# A nanobody against a HypC/HybG/HupF hydrogenase chaperone

Target, a HypC/HybG/HupF family hydrogenase formation chaperone from Rhodoblastus sp.: MCMGTPMTVVESDEMVAQCRRGAEMRRISMALVGAQPPGACVLVHLDTAVRVLEADEARMIDEALEGLAAAMRGEPFEHRFADLQGAIPTLPEPPR

Starting nanobody: EVQLVESGGGLVQAGGSLRLSCVASGITISSNPMAWYRQPPGNERDWVATINGEDLYYADSVKGRFTVSRDNAKNTLYLQMNSLEPEDTATYYCWDVSRQIWGQGTLVTVSS

The two are predicted to dock like this:
Amino acid sequence: MCMGTPMTVVESDEMVAQCRRGAEMRRISMALVGAQPPGACVLVHLDTAVRVLEADEARMIDEALEGLAAAMRGEPFEHRFADLQGAIPTLPEPPR
Amino acid sequence: EVQLVESGGGLVQAGGSLRLSCVASGITISSNPMAWYRQPPGNERDWVATINGEDLYYADSVKGRFTVSRDNAKNTLYLQMNSLEPEDTATYYCWDVSRQIWGQGTLVTVSS
């Protein structure tokens, strides 16, 4: 599953931002979204901010990523990846 | 309908203080990053401050003089501005960062 990661902008110009997720700091391309104020939430994929997130979206994505991480710590690859049926198709909230 | 409405601007002498308010309707601001920007006459809109949860962020030019806060019960964002200087003269806007919604602005004029 290749899901973007929510990160918080610490400092940004039009092209590059320093973004934080927990204790992690990364340089992120802002070419697609432009400059954002410190404190903005962006969805990061391949070191690029692909869009600005609402707080509820960021929270839901964070919870989904945390849930996936917990599942993977508990059961190597029997969760969702080995069970195509387990990705039961409905239109729930992310995170697929 | 979703609105952000700023108020509290006016004319003040250098060294004075003002408190700006931004009342939100149609949205709840308590969980979102909210920001203050200002646009000096004839210039671009500049970032002033952001509040995100308990984290507060300030532009270097206003640190120690301005304080951003919010009252979740009143769905209102505040900017307390102390030790005002003539270069603080601008129209001040609140901004819902996630929803990209601007308020209408409130004018602050600092005379020397």

The site spans the target's V33–C41 stretch, mostly loop, and its R51–A58 stretch, which runs from strand through loop into helix. Initially, the binder's W47 rests on target P37 and P38, and its T50 and N52 hydrogen-bond to the backbone of target P38 and G39, respectively. Binder Y57 lies against target P38 and G39, while CDR3 reaches target P37, A40 and E54.

Every structure and binding effect described here is computed, not measured. Numbering is sequential along each chain and follows no antibody scheme. Each candidate is compared with the parent sequence, the best design up to that point.

## The CDR loops along target P37–A40 and E54

The first candidate combines P33->N in CDR1 with V97->I in CDR3. P33 grazes target G39, and V97 packs against target P37 and A40. Predicted affinity stands about level with that of the parent sequence, which is kept. I97 has the same partners as valine, and N33 only skims the target around G39–C41 and L53–A55. Neither appears to add a firm interaction.

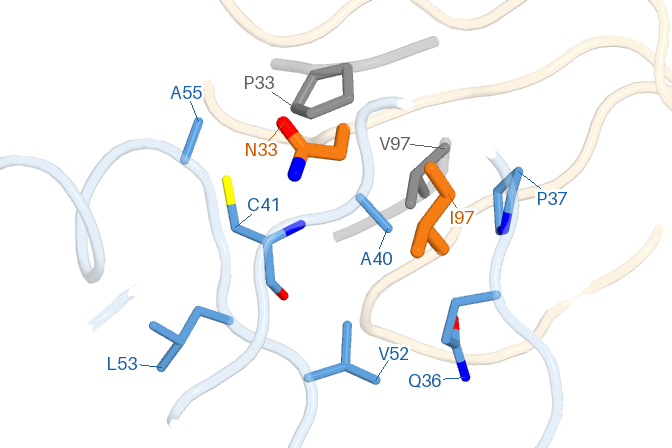
P33->N and V97->I near target P37, A40, C41 and L53, with old side chains in gray, new ones in orange and target residues in blue. These views use one predicted model apiece and draw its polar contacts as dashes; the text follows the consensus of the predictions, so the two can differ.

T50->K replaces the CDR2 threonine that lies against target P38 and hydrogen-bonds to its backbone. The variant is predicted to bind far worse and is dropped. It yields no reliable model of the complex, so its contacts are unknown. A long, charged lysine plausibly cannot fit where threonine meets the loop so closely.

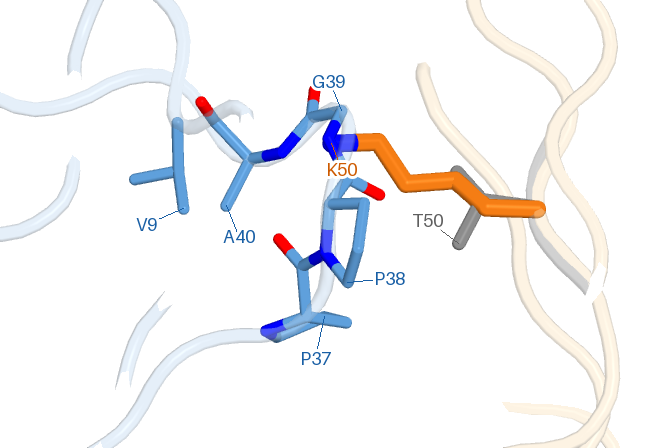
T50->K, laid onto the parent's pose, beside target P37, P38, G39 and A40.

The next candidate pairs P33->T with S98->R in CDR3. P33 has only its light touch on target G39, and S98 rests against target E54. The pair is expected to strengthen the complex greatly, and this candidate becomes the parent sequence. T33 hydrogen-bonds to target E54 through both backbone and side chain. R98 lies along target V52 and E54 and forms a salt bridge with E57.

Both changes suit an acidic surface: threonine supplies a hydroxyl and the backbone NH that proline lacks, and arginine brings positive charge on a long arm. The gain belongs to the pair, and apparently outweighs binder R98 nearing target R51, binder D96 nearing target E54, and binder Y57 leaving target P38.

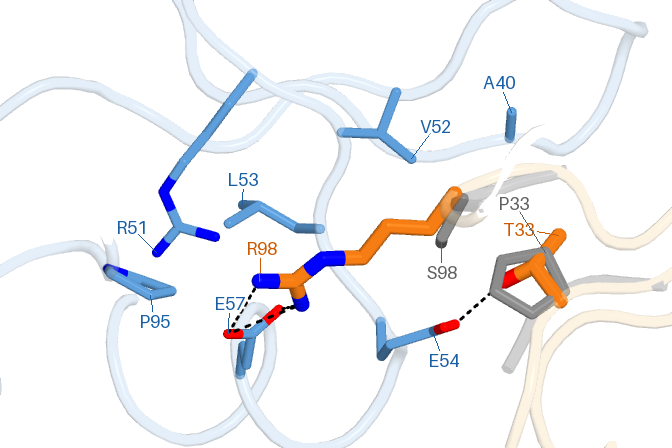
P33->T and S98->R, with the old binder laid onto the new pose, among target A40, R51, V52, E54 and E57.

## The rim at target V33 and A55

G53->S in CDR2 is tested with Q100->W in CDR3. The old residues just brush target A55 and V33, respectively. Modelled binding deteriorates relative to the parent sequence, and neither mutation is kept. S53 and W100 remain in marginal contact. Elsewhere, binder N52 gains packing on target A55, binder W95 on target P37, and the binder's own E54 forms a salt bridge with target R59. These contacts do not explain the loss, and either mutation could be responsible.

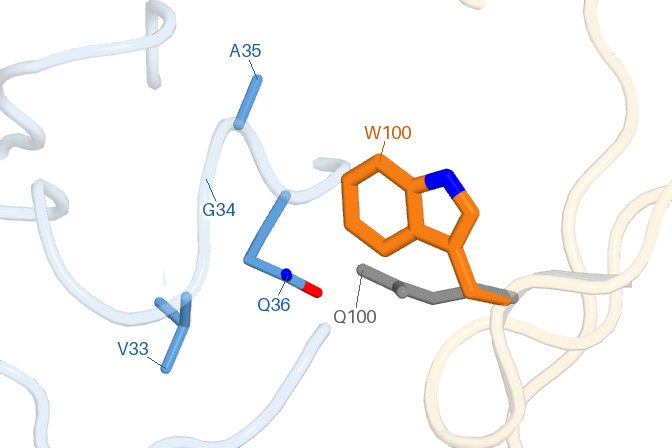
Q100->W beside target V33, G34, A35 and Q36.

Q100->R changes the same glutamine alone, at its glancing contact with target V33. On this prediction, the mutation would make binding stronger, and it joins the parent sequence. R100 hydrogen-bonds to the backbone of target V33. Arginine's reach and hydrogen-bond donors probably let it find a carbonyl that glutamine does not engage.

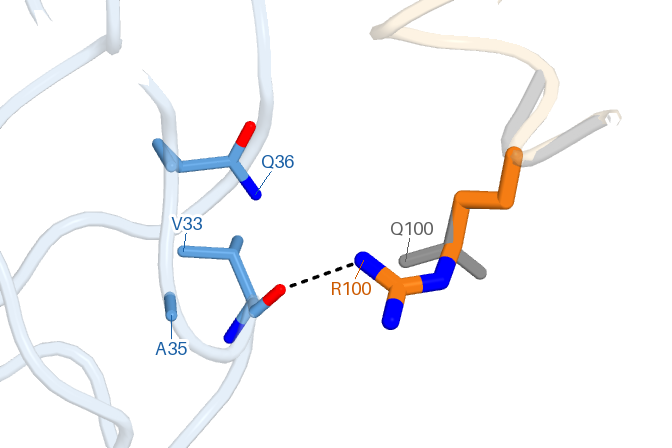
Q100->R beside target V33, A35 and Q36.

## Around target E54 and P37

N32->Y enlarges a CDR1 residue that packs against target E54. Incorporating it is predicted to reduce affinity, so asparagine stays. Y32 still contacts that glutamate, but a salt bridge between binder R99 and target E54 disappears. The ring may disturb this charge pairing, at a cost not repaid by binder D96 moving away from the same acid.

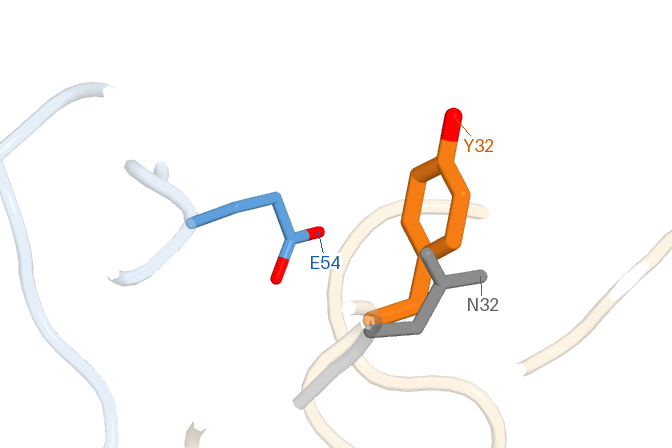
N32->Y beside target E54.

N32->W and T33->V together alter two contacts with target E54, the asparagine's packing and the threonine's hydrogen bonds. Computed affinity stands far below that of the parent sequence, and both are discarded. W32 hardly reaches target E54, V33 of the binder settles on target A40, and binder R98 leaves target V52. New contacts from binder Y37 to target P37 and binder N52 to the target A55 backbone do not compensate. Valine has threonine's shape without its hydroxyl, so lost hydrogen bonding is a likely cause, though tryptophan's bulk may also contribute.

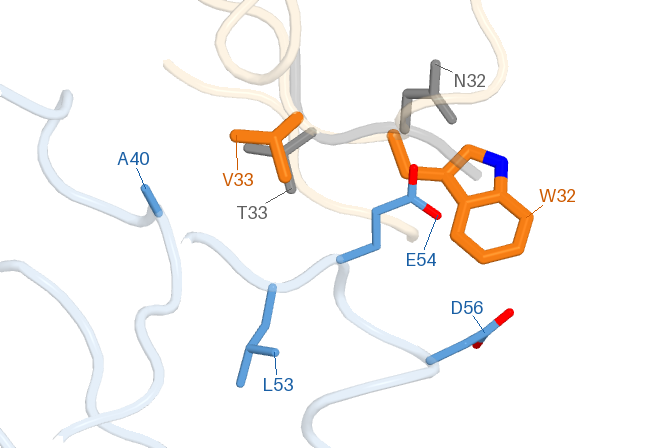
N32->W and T33->V near target A40, L53, E54 and D56.

A35->S adds a hydroxyl to the binder alanine that sits against target P37. The variant is predicted to bind about equally well, and the parent sequence is unchanged. S35 makes lighter contact with the proline, while binder Y57 picks up target T8. The position seems to accept either small residue, with a hydroxyl offering no advantage beside a nonpolar ring.

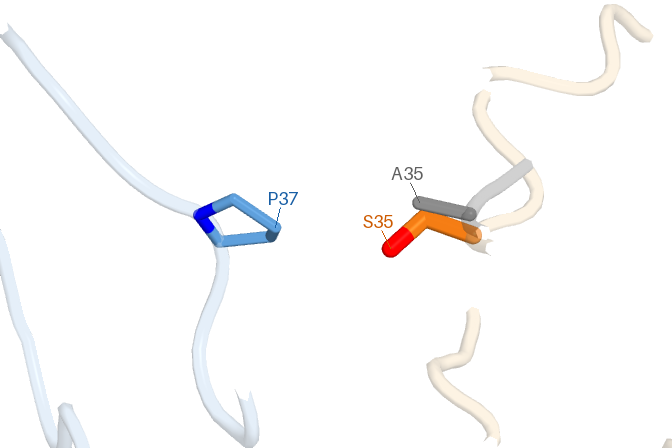
A35->S beside target P37.

R98->F removes the arginine that lies along target V52 and E54, pairs with E57 and sits near the positive R51. This mutation is expected to weaken the complex severely and is not adopted. F98 packs against target V52, L53 and E54 but cannot form the salt bridge. Binder N32 also loses its packing on target E54, and T33 its hydrogen bonds. Arginine thus seems both to supply charge and to help seat CDR1.

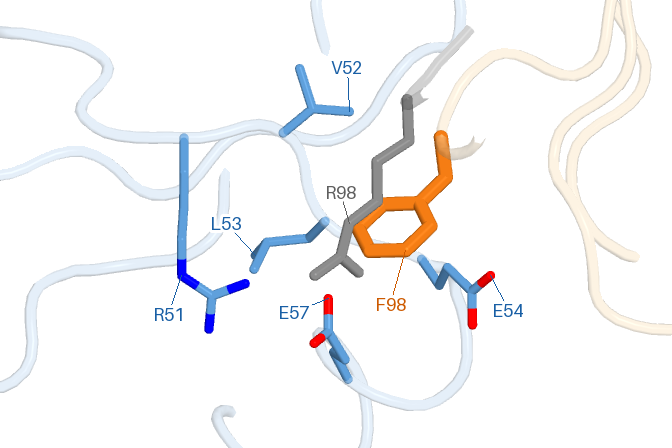
R98->F among target R51, V52, L53, E54 and E57.

T33->F puts an aromatic ring in place of the threonine hydrogen-bonded to target E54. Predicted binding deteriorates sharply, and threonine is retained. The complex cannot be modelled with confidence. Phenylalanine has no hydroxyl and is probably too large for a position this close to the target.

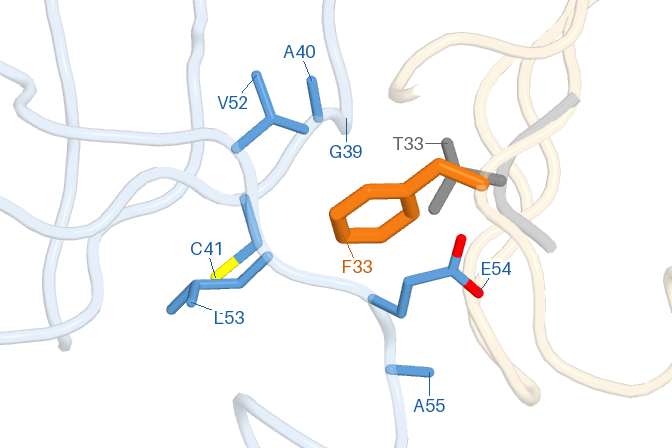
T33->F near target G39, A40, C41, L53 and E54.

R98->Y returns to the arginine that spans target V52, E54 and E57, this time with a polar ring. On this prediction, binding would be much weaker, so R98 remains. Like phenylalanine, tyrosine packs on target V52, L53 and E54, and the contacts of binder N32 and T33 with target E54 vanish. The shared pattern suggests that a ring, even with a hydroxyl, cannot replace a flexible cation here.

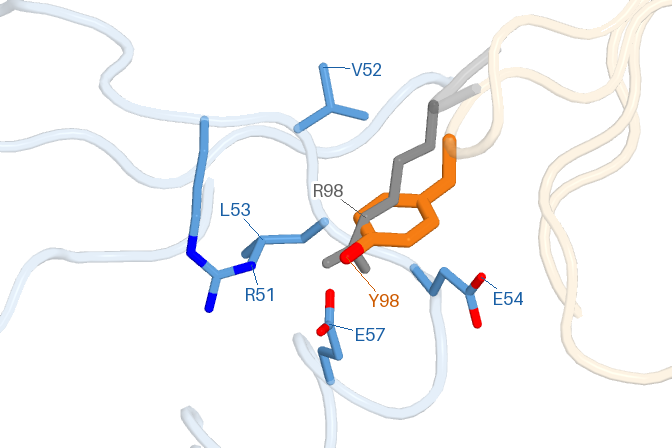
R98->Y among target R51, V52, L53, E54 and E57.

## CDR2 and its neighbours along target P38–C41 and E54–A55

G53->V adds a branched side chain where the binder's glycine grazes target A55. Incorporating it is predicted to reduce affinity steeply, and it is set aside. V53 touches that alanine no more firmly. Binder T50 gains packing on target P38, but binder T33 loses its side-chain hydrogen bond to target E54. Glycine may permit a loop shape or close approach that larger residues disrupt, which would also fit the earlier candidate containing serine.

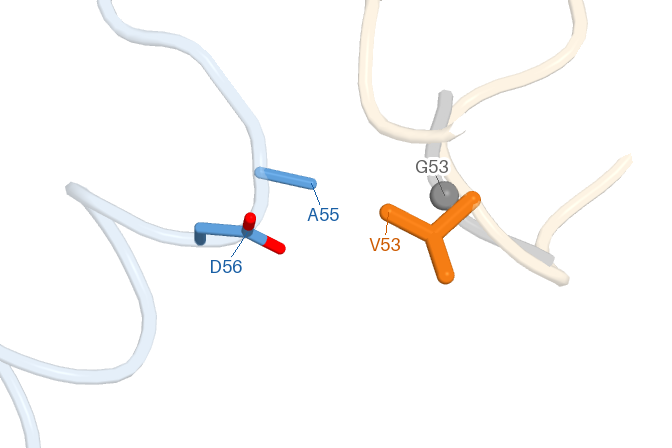
G53->V beside target A55 and D56.

N32->D gives a negative charge, with little change in size, to the CDR1 residue resting on target E54. Predicted affinity stands below that of the parent sequence, which is retained. D32 now sits close to a like charge, and binder R98 trades its salt bridge with target E57 for one with E54. Repulsion and this rearrangement probably account for the loss. With the aromatic variants, this suggests a preference for a compact, neutral residue at position 32.

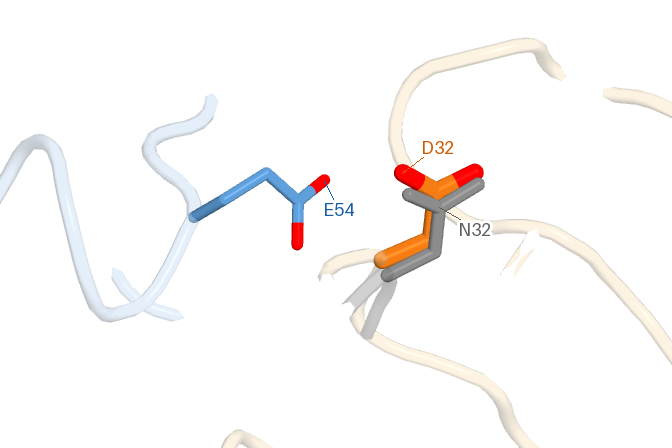
N32->D beside target E54.

N52->F replaces the CDR2 asparagine that hydrogen-bonds to the backbone of target G39. The variant is predicted to bind better and becomes the parent sequence. The hydrogen bond is gone, but F52 packs against target C41, E54 and A55. The ring bridges the two stretches of the site, and the surface it covers is presumably worth more than the polar contact it gives up.

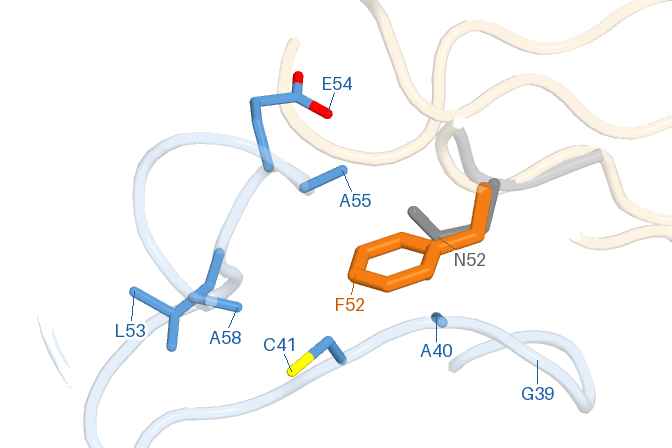
N52->F among target G39, C41, L53, E54 and A55.

T50->N is a modest polar exchange at the threonine that hydrogen-bonds to the target P38 backbone and now rests on target G39. It is expected to weaken the complex greatly and is not carried forward. As with lysine, no dependable pose emerges. Polarity alone seems insufficient, and threonine's short, branched shape may be what places a donor correctly against this loop.

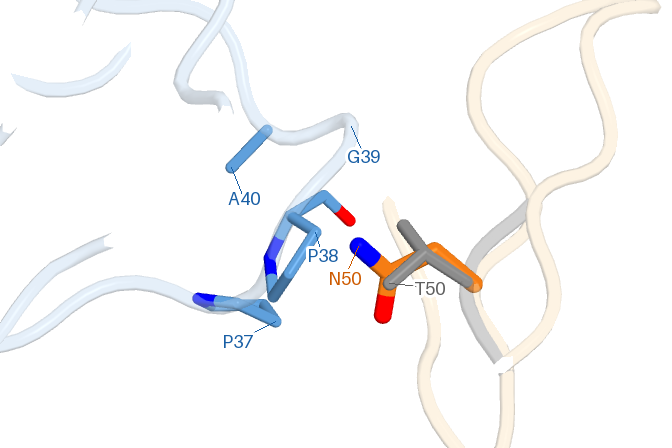
T50->N, laid onto the parent's pose, beside target P37, P38, G39 and A40.

T33->Y and G53->M enlarge both the threonine bonded to target E54 and the glycine skimming target A55. Modelled binding falls far short of the parent sequence, and both are dropped. No trustworthy pose is available to separate their effects. Each position has already fared poorly with a larger residue on its own, so crowding at either is plausible.

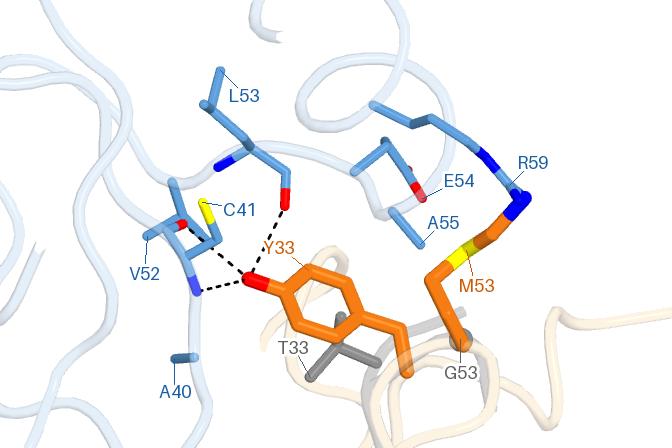
T33->Y and G53->M near target A40, C41, E54, A55 and R59.

F52->Q is combined with R99->I in CDR3. F52 covers target C41, E54 and A55, and R99 forms a salt bridge with target E54. On this prediction, the pair would make binding far weaker, and the parent sequence stands. Q52 only skims the patch, and I99 makes no lasting contact with the target. Binder R98 leaves target V52 and pairs with E54. Lost ring packing and lost charge probably both matter, but their shares are unknown.

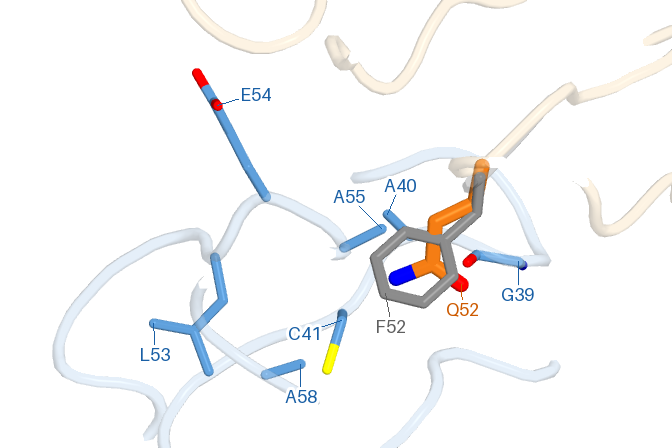
F52->Q among target G39, A40, C41, E54 and A55.

## The assembled interface

The best design carries P33->T, N52->F, S98->R and Q100->R. Its interface is modelled with confidence, and it is predicted to bind far better than the starting nanobody.

Final sequence: EVQLVESGGGLVQAGGSLRLSCVASGITISSNTMAWYRQPPGNERDWVATIFGEDLYYADSVKGRFTVSRDNAKNTLYLQMNSLEPEDTATYYCWDVRRRIWGQGTLVTVSS

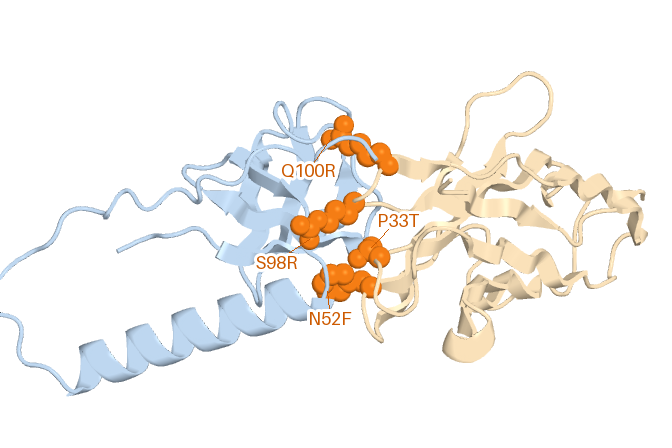
The whole final complex, with the target in pale blue, the binder in pale orange and side chains that differ from the start as orange spheres.

## What this target wants from a binder

The predictions favor hydrogen-bond donors and positive charge around target E54 and E57. Binder T33 hydrogen-bonds to E54, R99 pairs with it, and R98 reaches across to E57. A compact, neutral N32 suits the edge of this network. At the rim, they favor arginine at binder position 100, long enough to reach the backbone of target V33.

Along the target's P37–G39 loop, they favor a close fit, with binder T50 bonded to the backbone and A35, W47, Y57 and V97 packed alongside. The one place where an added ring improves predicted binding is binder position 52, over target C41, E54 and A55.

The predictions argue against rings at binder positions 32, 33 and 98, an acid at 32, lysine or asparagine at 50, and bulk in place of G53. Above all, they favor preserving the polar contacts with target E54 and E57, since added packing elsewhere does not make up for their loss in these candidates.